Client: What surface of the target, the Pseudomonadota co-chaperone HscB homolog, does this 76-residue minibinder cover?

The target sequence: MTNYFQSFDLKPGFAIDQAVLEARYEQLMVLCHPDKFAGAATFEQRAAAKRAADINEAYGVLRDAVRRAGHLLELHDIDLQQLERQPASPEFLFEQMMLRERVQDFESLSDSDASALVADIELAYSQTQHAFVDLYDGGDIEGASAKWVEFHFQQKLLDELVRAQRQVG

The starting binder: SRSASWRSFYQRLIRELGGDPEDAEEFMRLFDERKSVSSSDRDAKQELFEKMREIFVRAEKNGDGRDLYYFLFFAR

Here is the predicted structure of the unmutated complex.
Amino acid sequence: MTNYFQSFDLKPGFAIDQAVLEARYEQLMVLCHPDKFAGAATFEQRAAAKRAADINEAYGVLRDAVRRAGHLLELHDIDLQQLERQPASPEFLFEQMMLRERVQDFESLSDSDASALVADIELAYSQTQHAFVDLYDGGDIEGASAKWVEFHFQQKLLDELVRAQRQVG
Amino acid sequence: SRSASWRSFYQRLIRELGGDPEDAEEFMRLFDERKSVSSSDRDAKQELFEKMREIFVRAEKNGDGRDLYYFLFFAR
């Protein structure tokens, strides 16, 4: 199993030092940047490009809270592709539907309604993250997996909100 | 309008979940009523939301739940 934390000499865990991650990412990218191999043999250029792509993938996963949480589950032999296809509870899905309606109508909201929606989505995201961390750190991998499905939905909703805010602003 | 589009989406969704047709009609009445209530009346908004949620949960329980993800993320 590929362990992206090892690529950056980080201890596996949800809580990471973002500054340390970024510093180690920058250091690794300097060493294998394709521009350093412009005059090198084709095999060396391909190897450097592959190393850079691998480092970028690992960084992209670890810098993102939901992807990092998913990677932690993969290290416990959880199949994320299968997990993403599992249904969330009807209660959760109904709440997600109603929030998405408000996000898609974002430009029509009053300032106070828009602020309330942003606060609601940010709170739901934070609460879901806390619940995942508590279950994962407590060793309840199955419970953490179920919570990760909700966390994945919260990230999609947050992305939609950010997109809607950009259209207004 | 966006509101008309969402109304059609919810109407199709609640009917396709395979629940009681009378529940589907009640769900849409609650949807329309909730839209007409002032956003500042949080208690009325919340009460209507909870009634809609009960109908949705009952309908989803009676239906083939696999397609619910599809409607939420892929169907329009």
């Amino acid at each position: 199993m590929t362990n992206y934390f090892q690529s950056f000499d980080l201890k596996p865990g949800f809580a990471i030092d973002q500054a340390v991650l970024e510093a180690r990412y920058e250091q690794l990218m300097v060493l294998c940047h394709p521009d350093k191999f412009a005059g090198a043999a084709t095999f060396e250029q391909r190897a450097a490009a592959k190393r850079a792509a691998d480092i970028n993938e690992a960084y992209g996963v670890l810098r993102d809270a939901v992807r990092r949480a998913g990677h932690l589950l993969e290290l416990h032999d959880i199949d994320l592709q299968q997990l993403e296809r599992q249904p969330a509870s009807p209660e959760f899905l109904f709440e997600q539907m109603m929030l998405r309606e408000r996000v898609q109508d974002f430009e029509s909201l009053s300032d106070s309604d828009a602020s309330a929606l942003v606060a609601d989505i940010e709170l739901a995201y934070s609460q879901t993250q806390h619940a995942f961390v508590d279950l994962y750190d407590g060793g309840d991998i199955e419970g953490a997996s179920a919570k990760w499905v909700e966390f994945h939905f919260q990230q999609k909703l947050l992305d939609e909100l950010v997109r809607a805010q950009r259209q207004v602003g | 309008s966006r509101s008309a589009s969402w109304r059609s989406f919810y109407q199709r969704l609640i009917r396709e979940l395979g629940g009681d047709p009378e529940d589907a009609e009640e769900f849409m009445r609650l949807f329309d009523e909730r839209k007409s209530v002032s956003s500042s009346d949080r208690d009325a908004k919340q009460e209507l939301f909870e009634k809609m949620r009960e109908i949705f949960v009952r309908a989803e329980k009676n239906g083939d739940g696999r397609d619910l993800y599809y409607f939420l993320f892929f169907a329009r």

Consultant: It covers a mostly helical face, where exposed nonpolar side chains, including the target's Phe94, Met97 and Met98, lie among charged ones such as Arg100 and Glu101. All structures and outcomes here are computed, so better or worse refers to a predicted interface and never to a measured affinity. Each design is compared with the parent, the best design up to that point.

Client: What does R2D do to the starting binder?

Consultant: Predicted affinity is about the same, so the parent stays. In a binder loop, Arg2 hydrogen-bonds to the backbone of the target's Gln104 and forms a salt bridge with Glu107. Asp2 only grazes Gln104 and Asp105, and the binder's Tyr10 loses its contacts with Met98 and Glu101. These links appear dispensable, perhaps because water competes well for exposed polar groups.

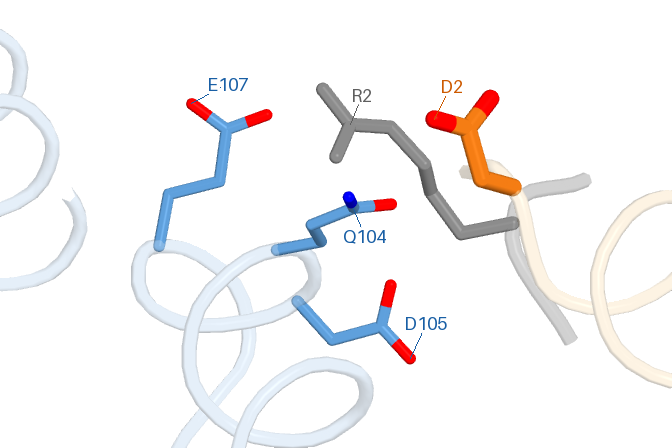
R2D beside the target's Gln104, Asp105 and Glu107, with the old side chain gray, the new one orange and target residues blue. Each close-up shows one of several predicted models, with close polar atoms joined by dashes; the text goes by what most predictions agree on, which may be fewer bonds.

Client: How about F27W?

Consultant: That brings a large predicted loss and is discarded. Phe27, in binder helix 2, rests against the target's Phe94. With tryptophan, the binder has no reliable modelled placement, so there are no new contacts to interpret. The larger indole may not fit the space a phenyl ring fills.

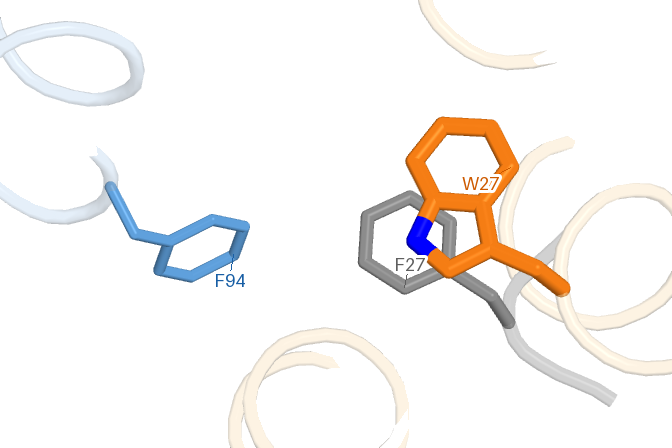
F27W with the target's Phe94.

Client: What happens with E60M?

Consultant: The modelled interaction gets stronger, and this design becomes the parent. Glu60 in binder helix 3 lies against the target's Pro90, and so does Met60, so the contacts alone don't explain the gain. A flexible, nonpolar side chain probably suits the proline ring better than a carboxylate, which is costly to shield from water.

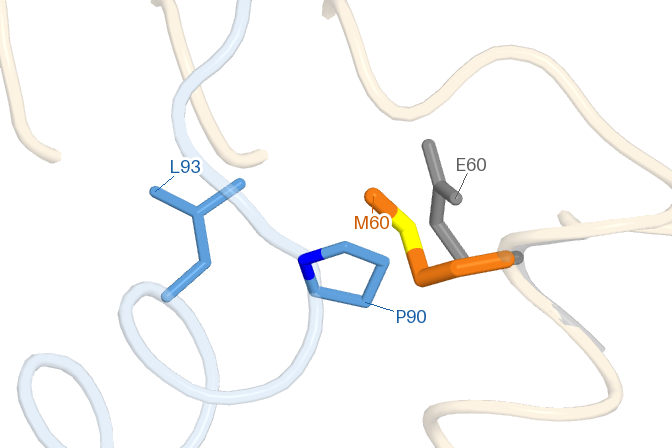
E60M near the target's Pro90 and Leu93.

Client: And L72F on top of Met60?

Consultant: There is no real predicted gain or loss, and Leu72 remains. Either side chain reaches from binder helix 4 to the target's Met97, while with phenylalanine the binder's Arg34 loses touch with Met98. The ring seems to offer nothing beyond the nonpolar contact leucine already supplies.

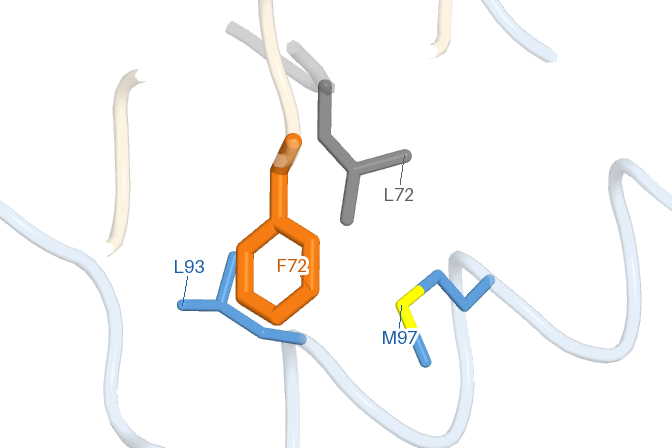
L72F near the target's Leu93 and Met97, with the old binder overlaid on the new pose.

Client: What comes of F73S?

Consultant: The edit is computed to be neutral and is not kept. Phe73 in binder helix 4 lies against the target's His152 and Phe153, and its backbone hydrogen-bonds to Lys156. Ser73 merely brushes Lys156. The contacts don't explain why removing so much costs so little, but this parent apparently does not depend on the ring.

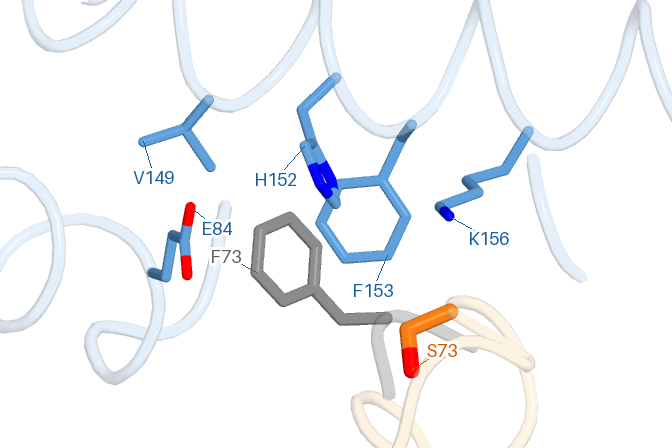
F73S with the target's Glu84, Val149, His152, Phe153 and Lys156.

Client: How does V57T fare?

Consultant: Predicted affinity is lower, so valine stays. Val57 in binder helix 3 touches the target's Pro90 and Glu91, whereas Thr57 retains only Pro90. Threonine has nearly the same shape, with a hydroxyl in place of a methyl, which suggests that this spot prefers a fully nonpolar side chain.

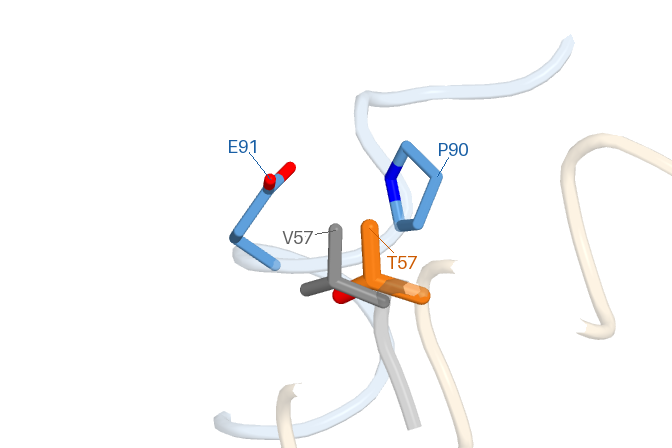
V57T beside the target's Pro90 and Glu91.

Client: What about Y69E?

Consultant: The modelled interaction holds steady, and the parent is unchanged. Tyr69 in binder helix 4 spreads across the target's Gln86, Pro87, Leu93 and Phe153. Glu69 keeps Pro87 and Leu93 and adds a hydrogen bond to the backbone of Ala88. That bond may offset the lost aromatic surface.

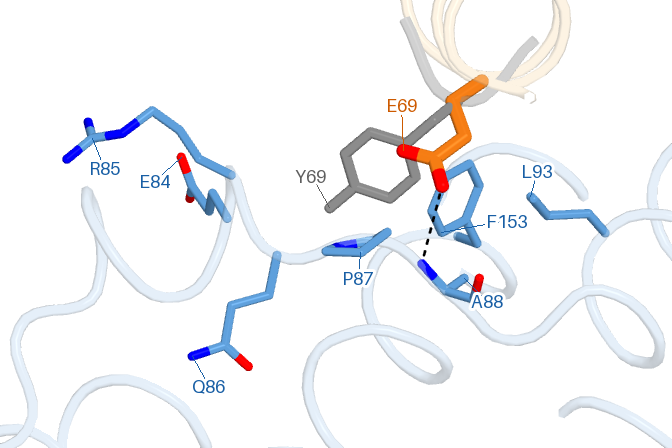
Y69E with the target's Glu84 through Ala88, Leu93 and Phe153.

Client: What does R2I give?

Consultant: It leaves predicted affinity where it is, and Arg2 stays. The binder loop trades arginine's hydrogen bond to the target's Gln104 backbone for isoleucine's contact with the same residue. With positive, negative and nonpolar side chains all faring alike, position 2 seems to contribute little.

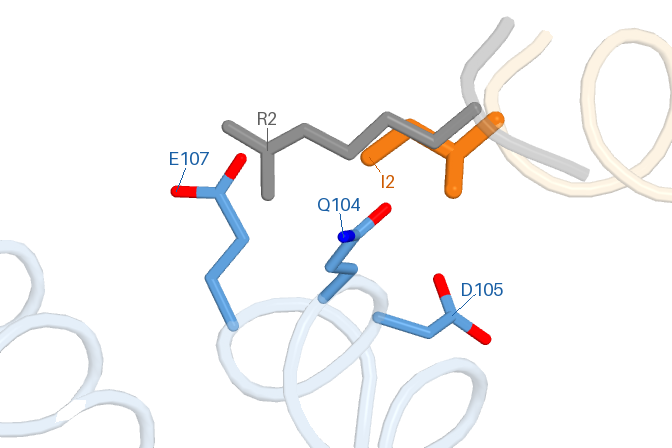
R2I near the target's Gln104, Asp105 and Glu107.

Client: And S39Y?

Consultant: This is computed to make little difference and is not carried forward. Ser39, in a binder loop, hydrogen-bonds to the target's Asp113. Tyr39 leans on Asp113 and Arg102 and hydrogen-bonds to the latter, while the binder's Arg34 gains a salt bridge with Glu101. Extra contacts need not help, possibly because these charged groups are already well served by water.

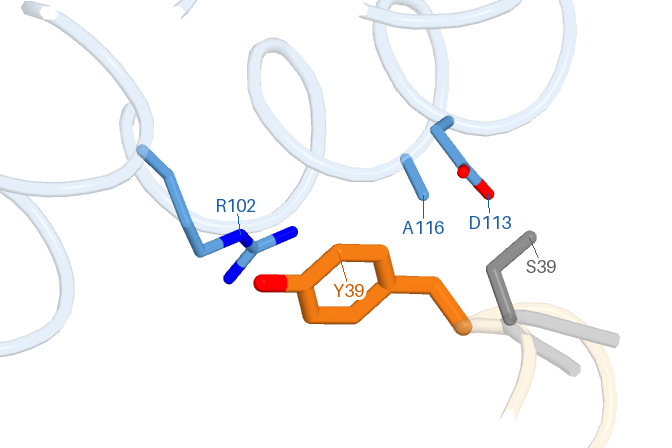
S39Y with the target's Arg102, Asp113 and Ala116, the old binder superimposed on the new pose.

Client: What is the effect of F71W?

Consultant: The modelled interaction is neither stronger nor weaker, so Phe71 is retained. Neither ring at this position in binder helix 4 makes lasting contact with the target. The binder's Phe73 picks up the target's Leu93, with no evident benefit. The added bulk presumably has no target surface to cover.

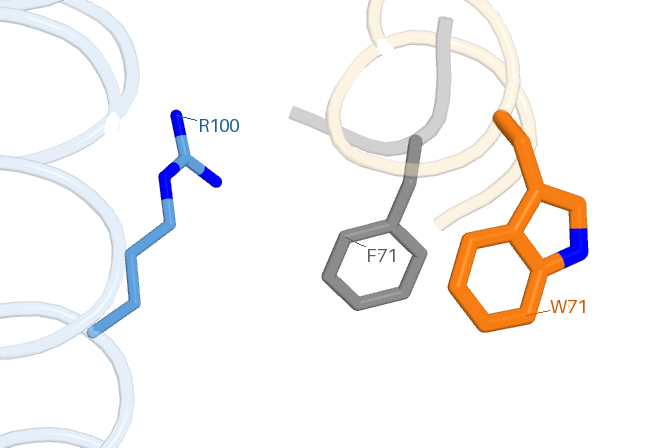
F71W with the target's Arg100.

Client: How does Y10K turn out?

Consultant: Predicted affinity hardly moves, and the parent stands. Tyr10 in binder helix 1 touches the target's Met97 and hydrogen-bonds to Glu101. Lys10 lies along Glu101 without a salt bridge.

Elsewhere, the binder's Phe27 gains Met97 and its Phe56 shifts from Pro90 to Leu93, while its Arg34 loses Met98 and its Lys35 loses a salt bridge with Glu101. These changes may roughly cancel.

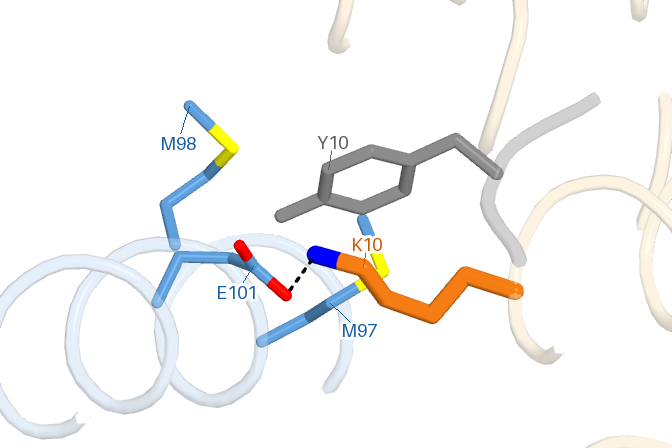
Y10K beside the target's Met97, Met98 and Glu101.

Client: What about R42Q?

Consultant: No appreciable predicted gain or loss follows, and Arg42 stays. At this position in binder helix 3, neither arginine nor glutamine engages the target consistently. Removing the positive charge probably matters little because it has no regular partner there.

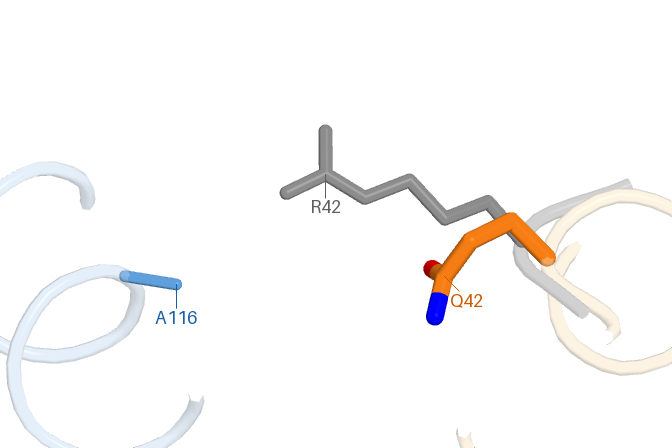
R42Q with the target's Ala116.

Client: And F74M?

Consultant: That is computed to be neutral, so it is set aside. Phe74 in binder helix 4 only skims the target's Glu84, and Met74 has no persistent contact. In this parent, the ring seems to have little interaction to lose.

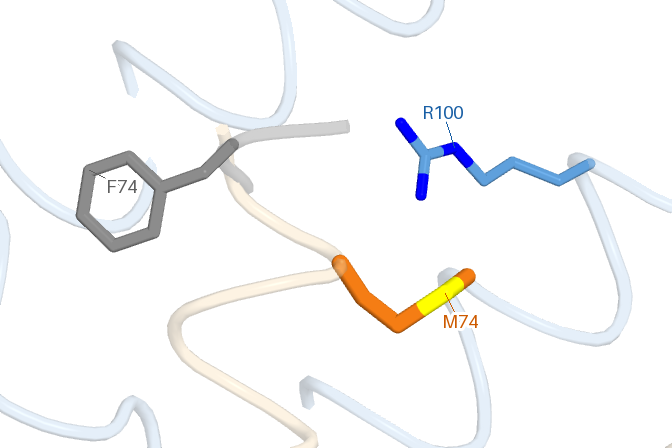
F74M with the target's Arg100, the old binder aligned to the new pose.

Client: What does W6P do?

Consultant: Predicted affinity stays about level, and Trp6 is kept. In binder helix 1, it covers the target's Arg100, Glu101 and Gln104, hydrogen-bonding to Gln104. Pro6 just brushes Gln104 and Asp105. The binder's Phe9 also loses Met97, while its Phe56 gains Leu93. The contacts don't account for this tolerance, though a helix often accepts proline near its beginning.

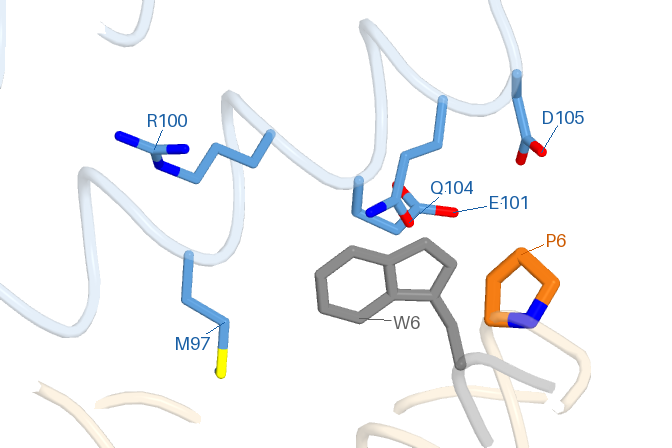
W6P with the target's Met97, Arg100, Glu101, Gln104 and Asp105.

Client: How does R66Y fare?

Consultant: It gives a predicted gain, and the design with both Met60 and Tyr66 is the new parent. Arg66 in binder helix 4 scarcely reaches the target's Arg85. Tyr66 hydrogen-bonds to the backbone of Glu84 and nestles against Arg85, Gln86, Pro87, Leu93 and Phe153.

The binder's Phe56 also gains Leu93, its Lys61 meets Pro90 and its Tyr70 hydrogen-bonds to His152, although its Arg34 loses Met98. Tyrosine likely suits this spot by covering nonpolar surface while offering a polar group to the backbone. Removing a positive charge beside Arg85 may help too.

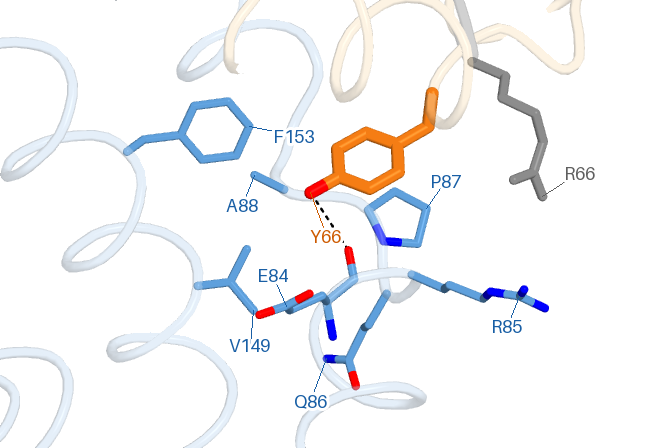
R66Y with the target's Glu84 through Ala88, Val149 and Phe153.

Client: What happens with F73Y?

Consultant: The edit is computed to be unfavorable, so Phe73 stays. In this parent it sits against the target's Gln96, Arg100, Phe153 and Lys156, with its backbone hydrogen-bonded to Arg100. Tyr73 holds no stable contact. The binder's Met52, Phe56 and Lys61 also lose Met98, Leu93 and Pro90, respectively, while its Tyr10, Leu13 and Ser39 gain Glu101, Met97 and Asp113.

Serine is tolerated in the earlier parent, so a hydroxyl as such may not be the trouble. Perhaps one at the tip of a rigid ring cannot fit, or the position matters more once Tyr66 is present.

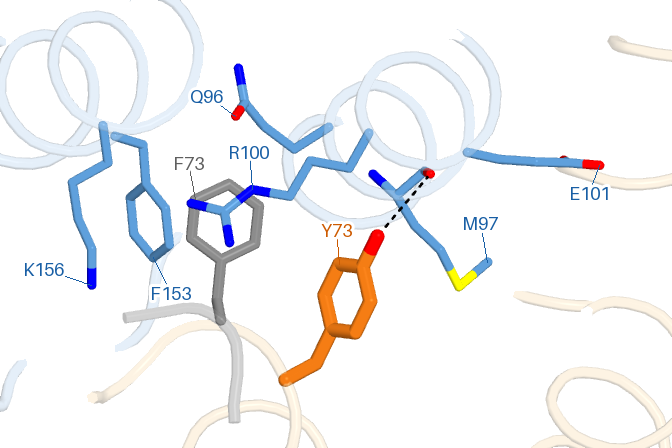
F73Y among the target's Gln96, Met97, Arg100, Glu101, Phe153 and Lys156.

Client: And S5K?

Consultant: The modelled interaction is essentially unchanged, and Ser5 remains. Neither serine nor lysine at this position in binder helix 1 keeps contact with the target, so the added charge presumably finds nothing to pair with.

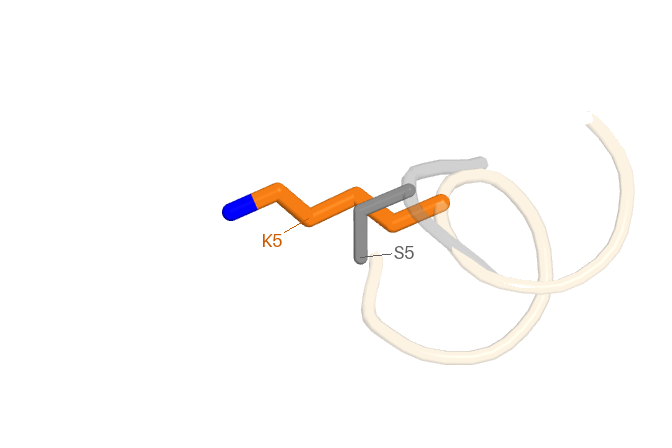
S5K, with no target residue near enough to be drawn.

Client: Which design is best overall?

Consultant: The one carrying E60M+R66Y. Its predicted affinity is far higher than the starting binder's, and its interface is modelled with confidence.

Its sequence is: SRSASWRSFYQRLIRELGGDPEDAEEFMRLFDERKSVSSSDRDAKQELFEKMREIFVRAMKNGDGYDLYYFLFFAR

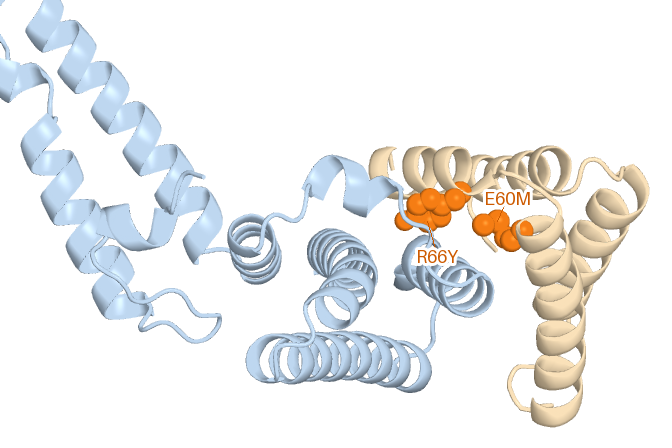
The whole final complex, with the target pale blue, the binder pale orange and the side chains that differ from the start as orange spheres.

Client: So what does this target want from a binder?

Consultant: The predictions favor nonpolar cover over the target's Pro90, Leu93, Phe94, Met97 and Met98. The binder's Phe27, Phe49, Met52 and Phe56 gather around Phe94, though only Phe27 among them is tested by an edit. Beside Pro90, the preference is for valine over threonine at binder position 57 and methionine over glutamate at 60.

They also favor tyrosine at binder position 66, spanning the target's Glu84 to Pro87 stretch, Leu93 and Phe153. The binder's Tyr69, Tyr70, Phe73 and Phe74 add further aromatic cover around Phe153. Edits at 69, 73 and 74 that are neutral before Tyr66 arrives may not be so afterward.

The predictions argue against tryptophan at binder position 27, a polar side chain at 57 and tyrosine at 73. The changes tried at 2, 6, 10, 39 and 72 make little difference despite touching the target, as do those at the noncontacting positions 5, 42 and 71. Well-fitted nonpolar and aromatic side chains look more promising than extra polar contacts around the rim.